Q: The target is necrosis-inducing secreted protein 1 from Colletotrichum higginsianum.

Target sequence: RIYGIAFPETVKAGDEVEAVITTENYIQAVQDIAIAFGIATEASAYPETLGNALGSFYLGPEESNTLENITETVTIPAGLAPGQYVVAAGLYSLYGASSSPTLSHYNVTVTVGNVTSETYVGSQR

Starting antibody Fv, numbered sequentially along each chain: VH: EVQLVQSGAEVKKPGSSVKVSCKASGYIFTKFIIHWVRQAPGQGLEWIGEIDPKHRILKYNQKFKDRATLTVDKSTSTAYMELSSLRSEDTAVYYCARNSSKFSPHVMAVWGQGTLVTVSS VL: DIQMTQSPSSVSASVGDRVTITCKASQSIDDYLAWYQQKPGKSPKLLIYKIAGLPSGVPSRFSDSGSGTDFTLTISSLQPEDFATYFCQQDDDDTLTFGGGTKVEIK

Predicted starting complex, target first:
Amino acid sequence: RIYGIAFPETVKAGDEVEAVITTENYIQAVQDIAIAFGIATEASAYPETLGNALGSFYLGPEESNTLENITETVTIPAGLAPGQYVVAAGLYSLYGASSSPTLSHYNVTVTVGNVTSETYVGSQR
Amino acid sequence: EVQLVQSGAEVKKPGSSVKVSCKASGYIFTKFIIHWVRQAPGQGLEWIGEIDPKHRILKYNQKFKDRATLTVDKSTSTAYMELSSLRSEDTAVYYCARNSSKFSPHVMAVWGQGTLVTVSS
Amino acid sequence: DIQMTQSPSSVSASVGDRVTITCKASQSIDDYLAWYQQKPGKSPKLLIYKIAGLPSGVPSRFSDSGSGTDFTLTISSLQPEDFATYFCQQDDDDTLTFGGGTKVEIK
């Protein structure tokens, strides 16, 4: 199953970056349907929103129940002012034999600055 | 055979830094997570943090976040833990450990031999 | 952080004895618990990961029980090589925490 996301600790506005979707072994089968990413200032990072759209991605059967992390490419909006932002993801999944519909929300704090870092920060589980 | 081989023991003065290395062999380095754990003399185990080498994804125990730095060198399959602003209570054996490939990123299945760091004035 | 409380801190036992060690979590961790064995001067060794069971090469005399907050490691018939310190670890929180350890000594 998916348990979180990771992004570069620092990102440059306008850069393409790899969003990492972190996966783990799980005892039930999971159908991961889709994940969407957004970015917001810390002041506007509300629990039920994702902020400005970074991208959305179909996952489906081939990207469900993987033990390897999933990567998706997003572009950081050009013109973001330097500072701290929250990158958030919304995940829609169907759990187990009953296909129980489940929404998951993940976030990380990133710094918009002069360079996209090689180091990543991971979300809480 | 999967192995983690750590650098040798170090004696440090308070206020200095230490960098412990952990060389991995016998597996694909970027497919597993490296954890760092310490054990003070006669004490239990304390998790410092982890690094996923592929994208250098970092997580720290908040106690160490301001003083610990975890890095990797993919070309040499080596992980590093640096601890700054050393104090006498940082005297401990420092371990690197790798997760299991089949079960959980947070279960430490393979351990290095440990590195004694002694901090004394 | 999830606090792990381990008891007893030590136990004296003879070869062939049944030994039980308890670990209590400050909140439910479901079955996300691991046990480690550490012999003097050696690195810890993974003994059991509860959701995965016993790793290959771990003797069947080792078992665990419990769920939620209360967990028990049992050694059904203590052997000379089992004299060591045992630690539990929770795997349910972003900060991994260990129990204080239980030293199993020769009586």

A: All structures and binding effects discussed here are computed, not measured.

Q: What does light A52F do as a first step?

A: It strengthens predicted binding and gives us the current lead. The alanine in CDR-L2 has no lasting contact with the target, whereas phenylalanine reaches target N25, and that added packing plausibly helps. Elsewhere, hydrogen bonds form from heavy K102 to target N69 and from light Y32 to target R1, while heavy I57 leaves target V20.

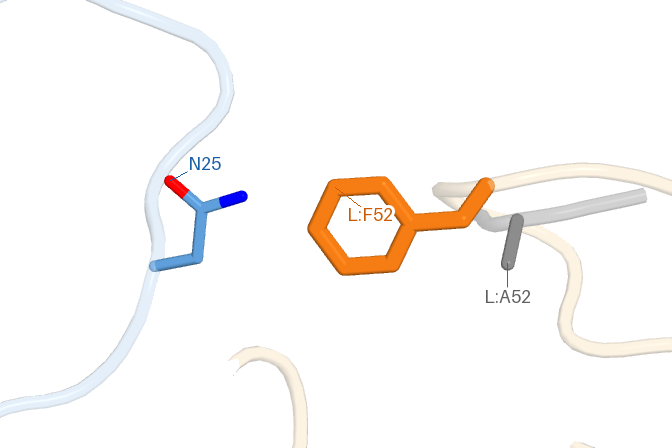
Light A52F beside target N25, with the old side chain gray, the new one orange and the target's residues blue. Dashes in these pictures mark polar contacts in a single prediction; only those that persist from model to model count as bonds in the text.

Q: How about light F52H+D91S on top of that?

A: The pair ranks worse and is dropped. Light H52 still rests against target N25 and adds a hydrogen bond to it. In CDR-L3, however, serine gives up the salt bridge and backbone hydrogen bond that light D91 makes with target R125. That loss is the likelier cause, though the mutations are not separated.

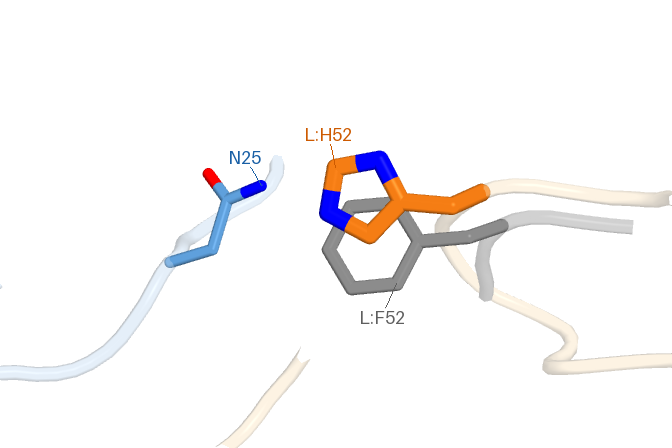
Light F52H with target N25.

Q: What happens with light Y32R alone?

A: Predicted binding is about the same, so the current lead stays. This CDR-L1 position trades a hydrogen bond to target R1 for a salt bridge with target E24. The arginine also brings positive charge near target R1 and R125, so gains and costs may cancel.

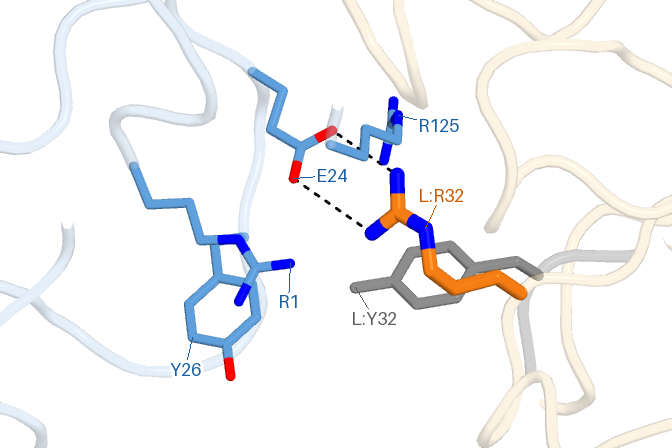
Light Y32R among target R1, E24, Y26 and R125.

Q: And heavy K31Q + light F52Y?

A: This is a far poorer predicted binder and is set aside. No reliable bound structure emerges, so the new contacts are unknown. Glutamine cannot keep the salt bridge from heavy K31 in CDR-H1 to target E68, and tyrosine adds a hydroxyl to the ring that lies against target N25. Either could be responsible.

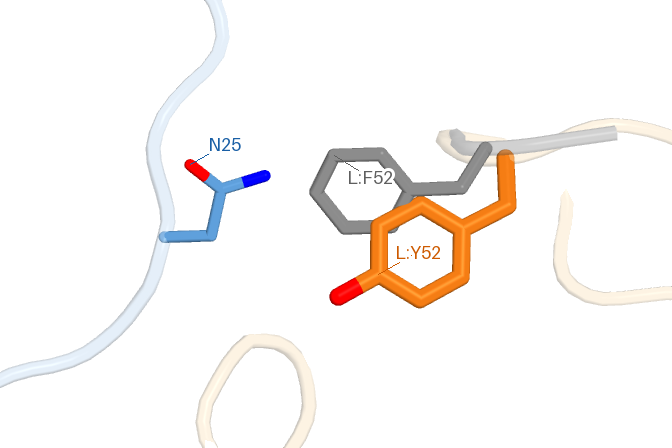
Light F52Y with target N25.

Q: What comes of light D93W+D94Q in CDR-L3?

A: The modelled interaction gets weaker, and both aspartates stay. Light D93 only grazes target R125, and tryptophan does no more at target Q124. Light Q94 keeps the packing against target Q124 but loses the hydrogen bond to the R125 backbone. Heavy K31, H55 and R56 also lose their polar links to target E68, E18 and E118, respectively. Removing negative charge here may unsettle the wider interface.

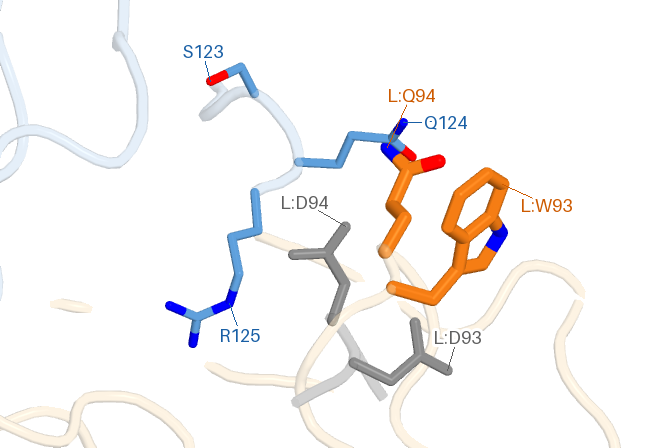
Light D93W+D94Q near target S123, Q124 and R125.

Q: How does heavy H55I+K102N fare?

A: It ranks far worse and is discarded, with no dependable pose to inspect. In the current lead, heavy H55 in CDR-H2 hydrogen-bonds to target E18, lies against V20 and Y120, and pairs with the Y120 backbone. Heavy K102 in CDR-H3 meets target L67 and E68 and hydrogen-bonds to N69. Isoleucine's side chain cannot hydrogen-bond, and asparagine is shorter than lysine and uncharged, but the blame cannot be divided.

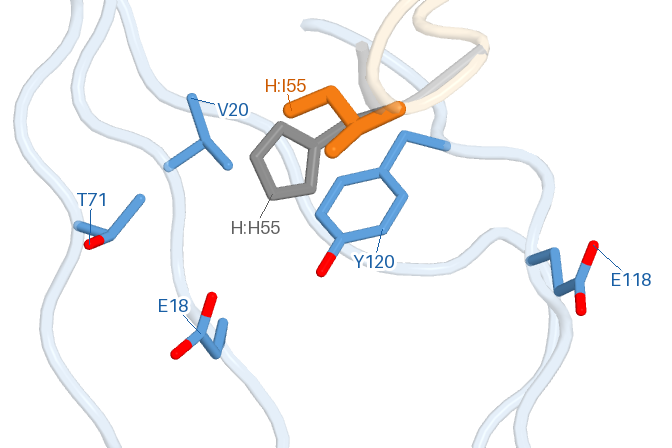
Heavy H55I with target E18, V20, T71, E118 and Y120.

Q: What about heavy I33Y+H106F?

A: The calculation favors it, and both mutations join the current lead. Heavy I33 in CDR-H1 makes no consistent contact, while tyrosine reaches far enough to hydrogen-bond with target Y3 and N69. In CDR-H3, heavy F106 keeps histidine's packing against target R125 and adds target Y3. An aromatic ring suits both a tyrosine neighbor and arginine's flat end group. This step cannot say which mutation matters more.

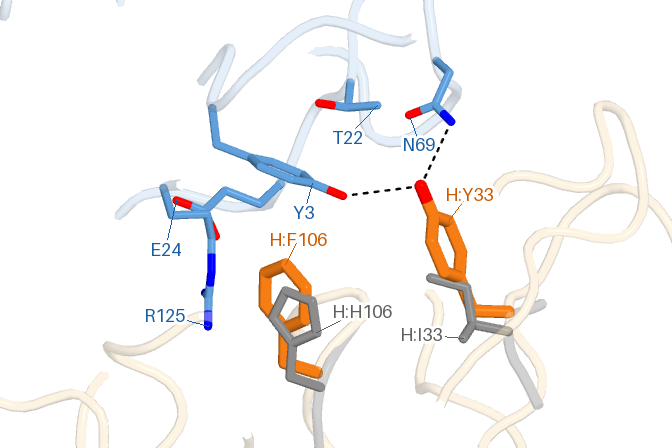
Heavy I33Y+H106F with target Y3, T22, E24, N69 and R125.

Q: From there, what does heavy Y33W + light D92E+D93Q give?

A: Weaker predicted binding, so none is kept. Tryptophan loses both hydrogen bonds of heavy Y33 and merely brushes target Y3. Light E92 gains a backbone hydrogen bond to target R125, and light Q93 retains one. Heavy L58, meanwhile, loses its backbone pairing with target Y120. The bulkier ring may disturb the neighboring fit, although the light mutations could contribute.

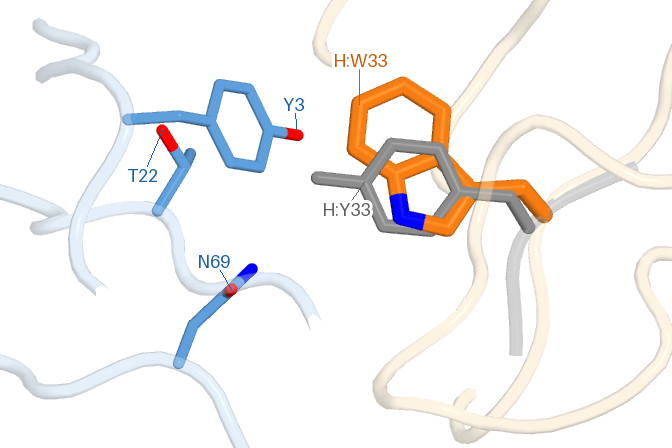
Heavy Y33W near target Y3, T22 and N69.

Q: Suppose the step is heavy H55F+F106D + light D94L?

A: It is strongly disfavored by the calculation, and the current lead stands. Heavy F55 packs against target E18, V20, T71 and Y120 but lacks histidine's hydrogen bond to E18. Heavy D106 exchanges packing on target Y3 and R125 for a salt bridge with R125. Light L94 loses aspartate's salt bridge and hydrogen bond to that same arginine. The new contacts apparently cannot make up for those removed.

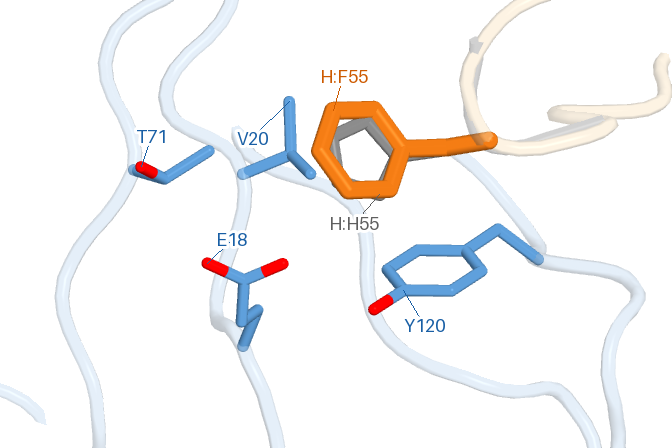
Heavy H55F with target E18, V20, T71 and Y120.

Q: Where does heavy F32Y+K102E + light Y32R land?

A: It ranks better and becomes the current lead, though the contacts do not explain why. Heavy position 32 has no stable target contact either way, and heavy E102 keeps the backbone hydrogen bond to target N25 that lysine now makes. Light R32 again swaps the bond to target R1 for a salt bridge with E24, close to R1 and R125. Since that mutation is neutral alone in an earlier design, the gain may depend on its companions or the changed background.

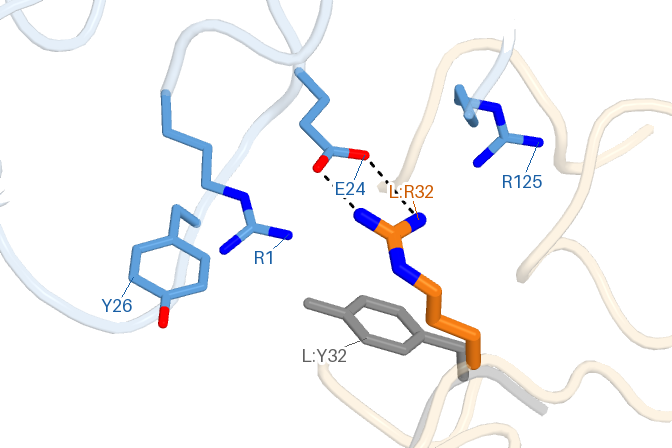
Light Y32R beside target R1, E24, Y26 and R125.

Q: What is the result of heavy F103I + light F52P+D93E?

A: The ranking hardly moves, and nothing is carried forward. Heavy position 103 only skims target N25 with either side chain. Light P52 sits against target I27, whereas phenylalanine covers N25 and Y26. Light E93 preserves both the charge and the backbone hydrogen bond to target R125. These positions seem to allow some variety.

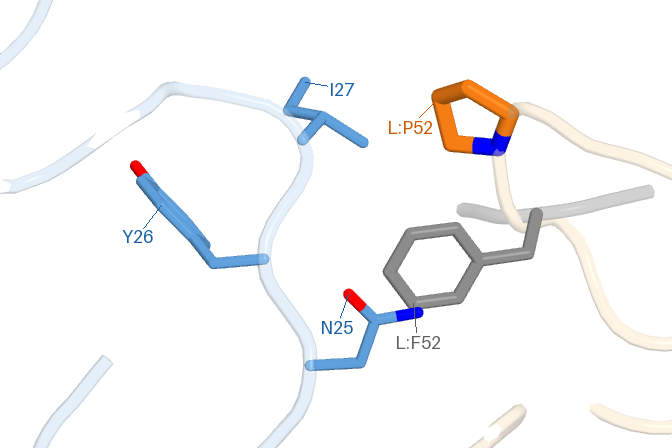
Light F52P along target N25, Y26 and I27.

Q: And heavy R56L+F106N?

A: Predicted binding is slightly weaker, so the pair is left out. In CDR-H2, heavy L56 loses the salt bridge with target E118 but packs against E118 and T119 and still pairs with the Y120 backbone, which may limit the cost. Heavy N106 loses target Y3 and scarcely reaches R125. Hydrogen bonds from heavy Y33 to target Y3 and heavy H55 to target E18 also disappear.

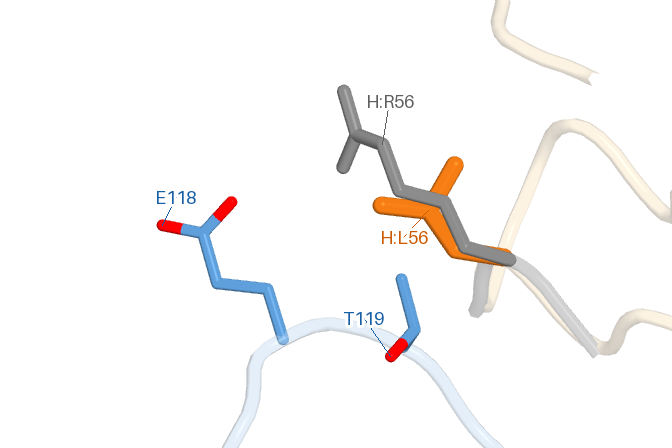
Heavy R56L beside target E118 and T119.

Q: How does heavy I57L + light F52T compare?

A: It ranks about level with the current lead, which is retained. Heavy L57 in CDR-H2 stays against target A6 and Y120 and exchanges V20 for V121, so a similar hydrophobic side chain appears to serve. Light T52 gives up most of the contact with target N25 and Y26, but heavy S104 picks up packing and a backbone hydrogen bond at target N25, perhaps compensating.

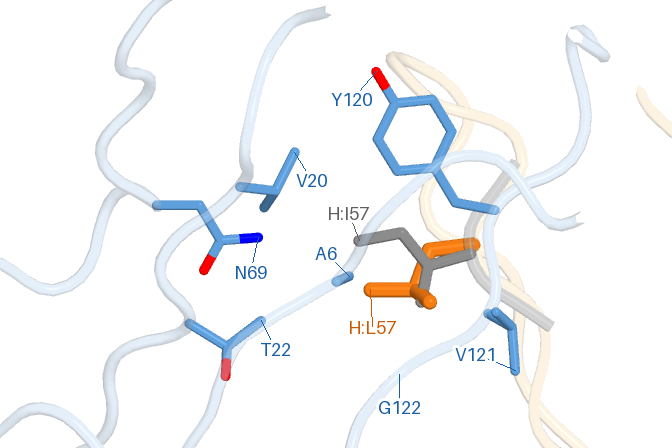
Heavy I57L with target residues including A6, V20, Y120 and V121.

Q: What follows from heavy F106I + light I51F?

A: The modelled interaction gets much weaker, and neither is adopted. Heavy I106 contacts target N25 instead of Y3 and R125. In CDR-L2, light F51 packs against target Y26 and I27, where isoleucine only grazes I27. Heavy K31 loses its salt bridge to target E68, and heavy Y33 its bonds to target Y3 and N69. Such scattered changes suggest a shifted binding pose, which either mutation might cause.

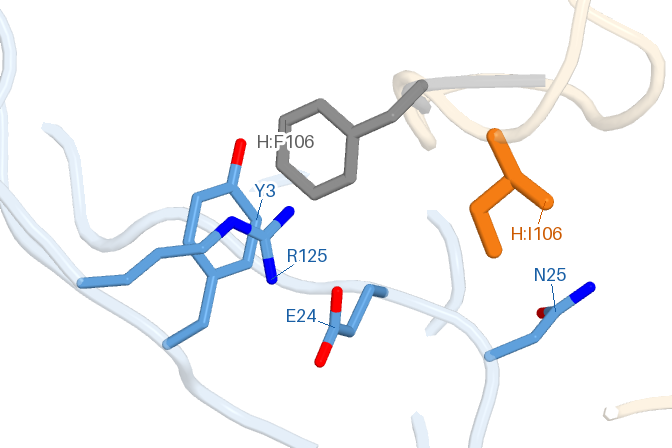
Heavy F106I with target Y3, E24, N25 and R125.

Q: What does heavy D52E+S101P do?

A: It makes a better predicted binder, which takes over as the current lead. Heavy position 52 in CDR-H2 has only marginal contact with target N69 before and after. In CDR-H3, heavy P101 settles against target L67, where serine just brushes N25 and L67. Proline offers leucine a nonpolar surface and may stiffen the loop, but its contribution is not isolated.

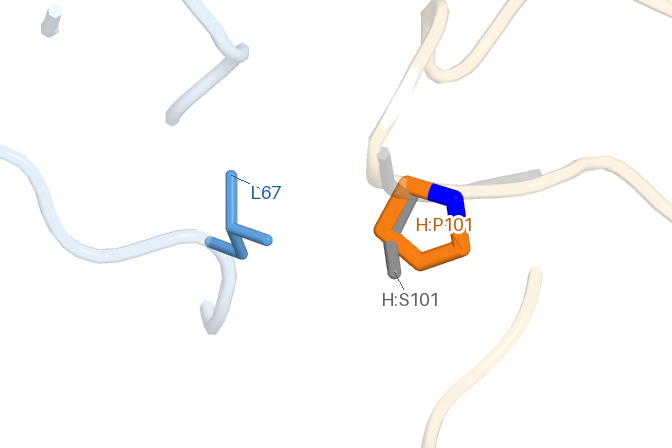
Heavy S101P beside target L67.

Q: And heavy Y33I+P53A?

A: Predicted binding is essentially unchanged, so the current lead is kept. Returning heavy position 33 to isoleucine removes the hydrogen bonds to target Y3 and N69, while heavy position 53 in CDR-H2 has no persistent contact either way. Those bonds therefore look dispensable here. That hints that heavy H106F matters more in the earlier pair, though heavy P53A and the newer background blur the comparison.

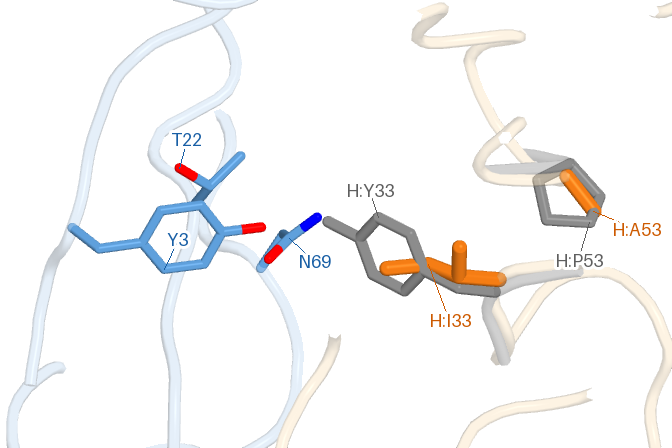
Heavy Y33I+P53A with target Y3, T22 and N69.

Q: Which design is best overall?

A: The one carrying heavy F32Y+I33Y+D52E+S101P+K102E+H106F and light Y32R+A52F. It ranks far better than the start, and its interface is predicted with confidence.

Its sequence is: VH: EVQLVQSGAEVKKPGSSVKVSCKASGYIFTKYYIHWVRQAPGQGLEWIGEIEPKHRILKYNQKFKDRATLTVDKSTSTAYMELSSLRSEDTAVYYCARNSPEFSPFVMAVWGQGTLVTVSS VL: DIQMTQSPSSVSASVGDRVTITCKASQSIDDRLAWYQQKPGKSPKLLIYKIFGLPSGVPSRFSDSGSGTDFTLTISSLQPEDFATYFCQQDDDDTLTFGGGTKVEIK

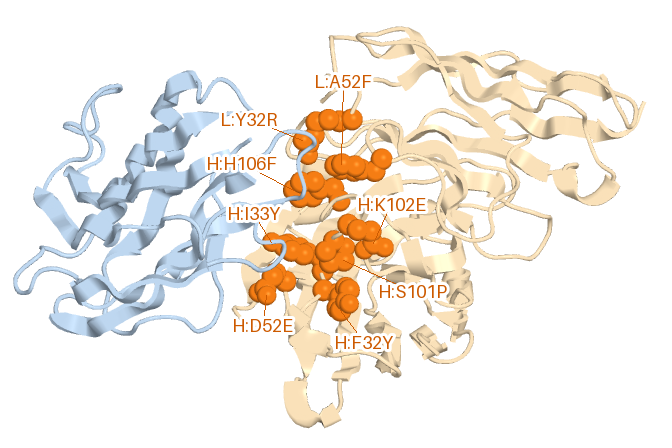
The whole final complex, with the target pale blue, the binder pale orange and side chains that differ from the start as orange spheres.

Q: So what does this target want from a binder?

A: The predictions favor a CDR-H2 that pairs with the backbone of target Y120 through heavy R56 and L58. Alongside, they favor histidine at heavy 55 for target E18 and isoleucine or leucine at heavy 57 for the patch around target A6. Positive side chains at heavy 31 and 56 complement target E68 and E118.

Around target R125, they favor acidic residues at light 91 and 94, plus phenylalanine at heavy 106, which also reaches target Y3. Nonpolar contact from heavy P101 to target L67 and from light F52 to the target's N25 loop accompanies better rankings, although light 52 accepts proline or threonine in some combinations.

They disfavor designs that strip charge from heavy 31 or light 91 and 94, make heavy 55 purely hydrophobic, remove the ring at heavy 106, or place tryptophan at heavy 33 or phenylalanine at light 51. Each of those warnings comes from combined mutations, so the share of any single position remains an inference.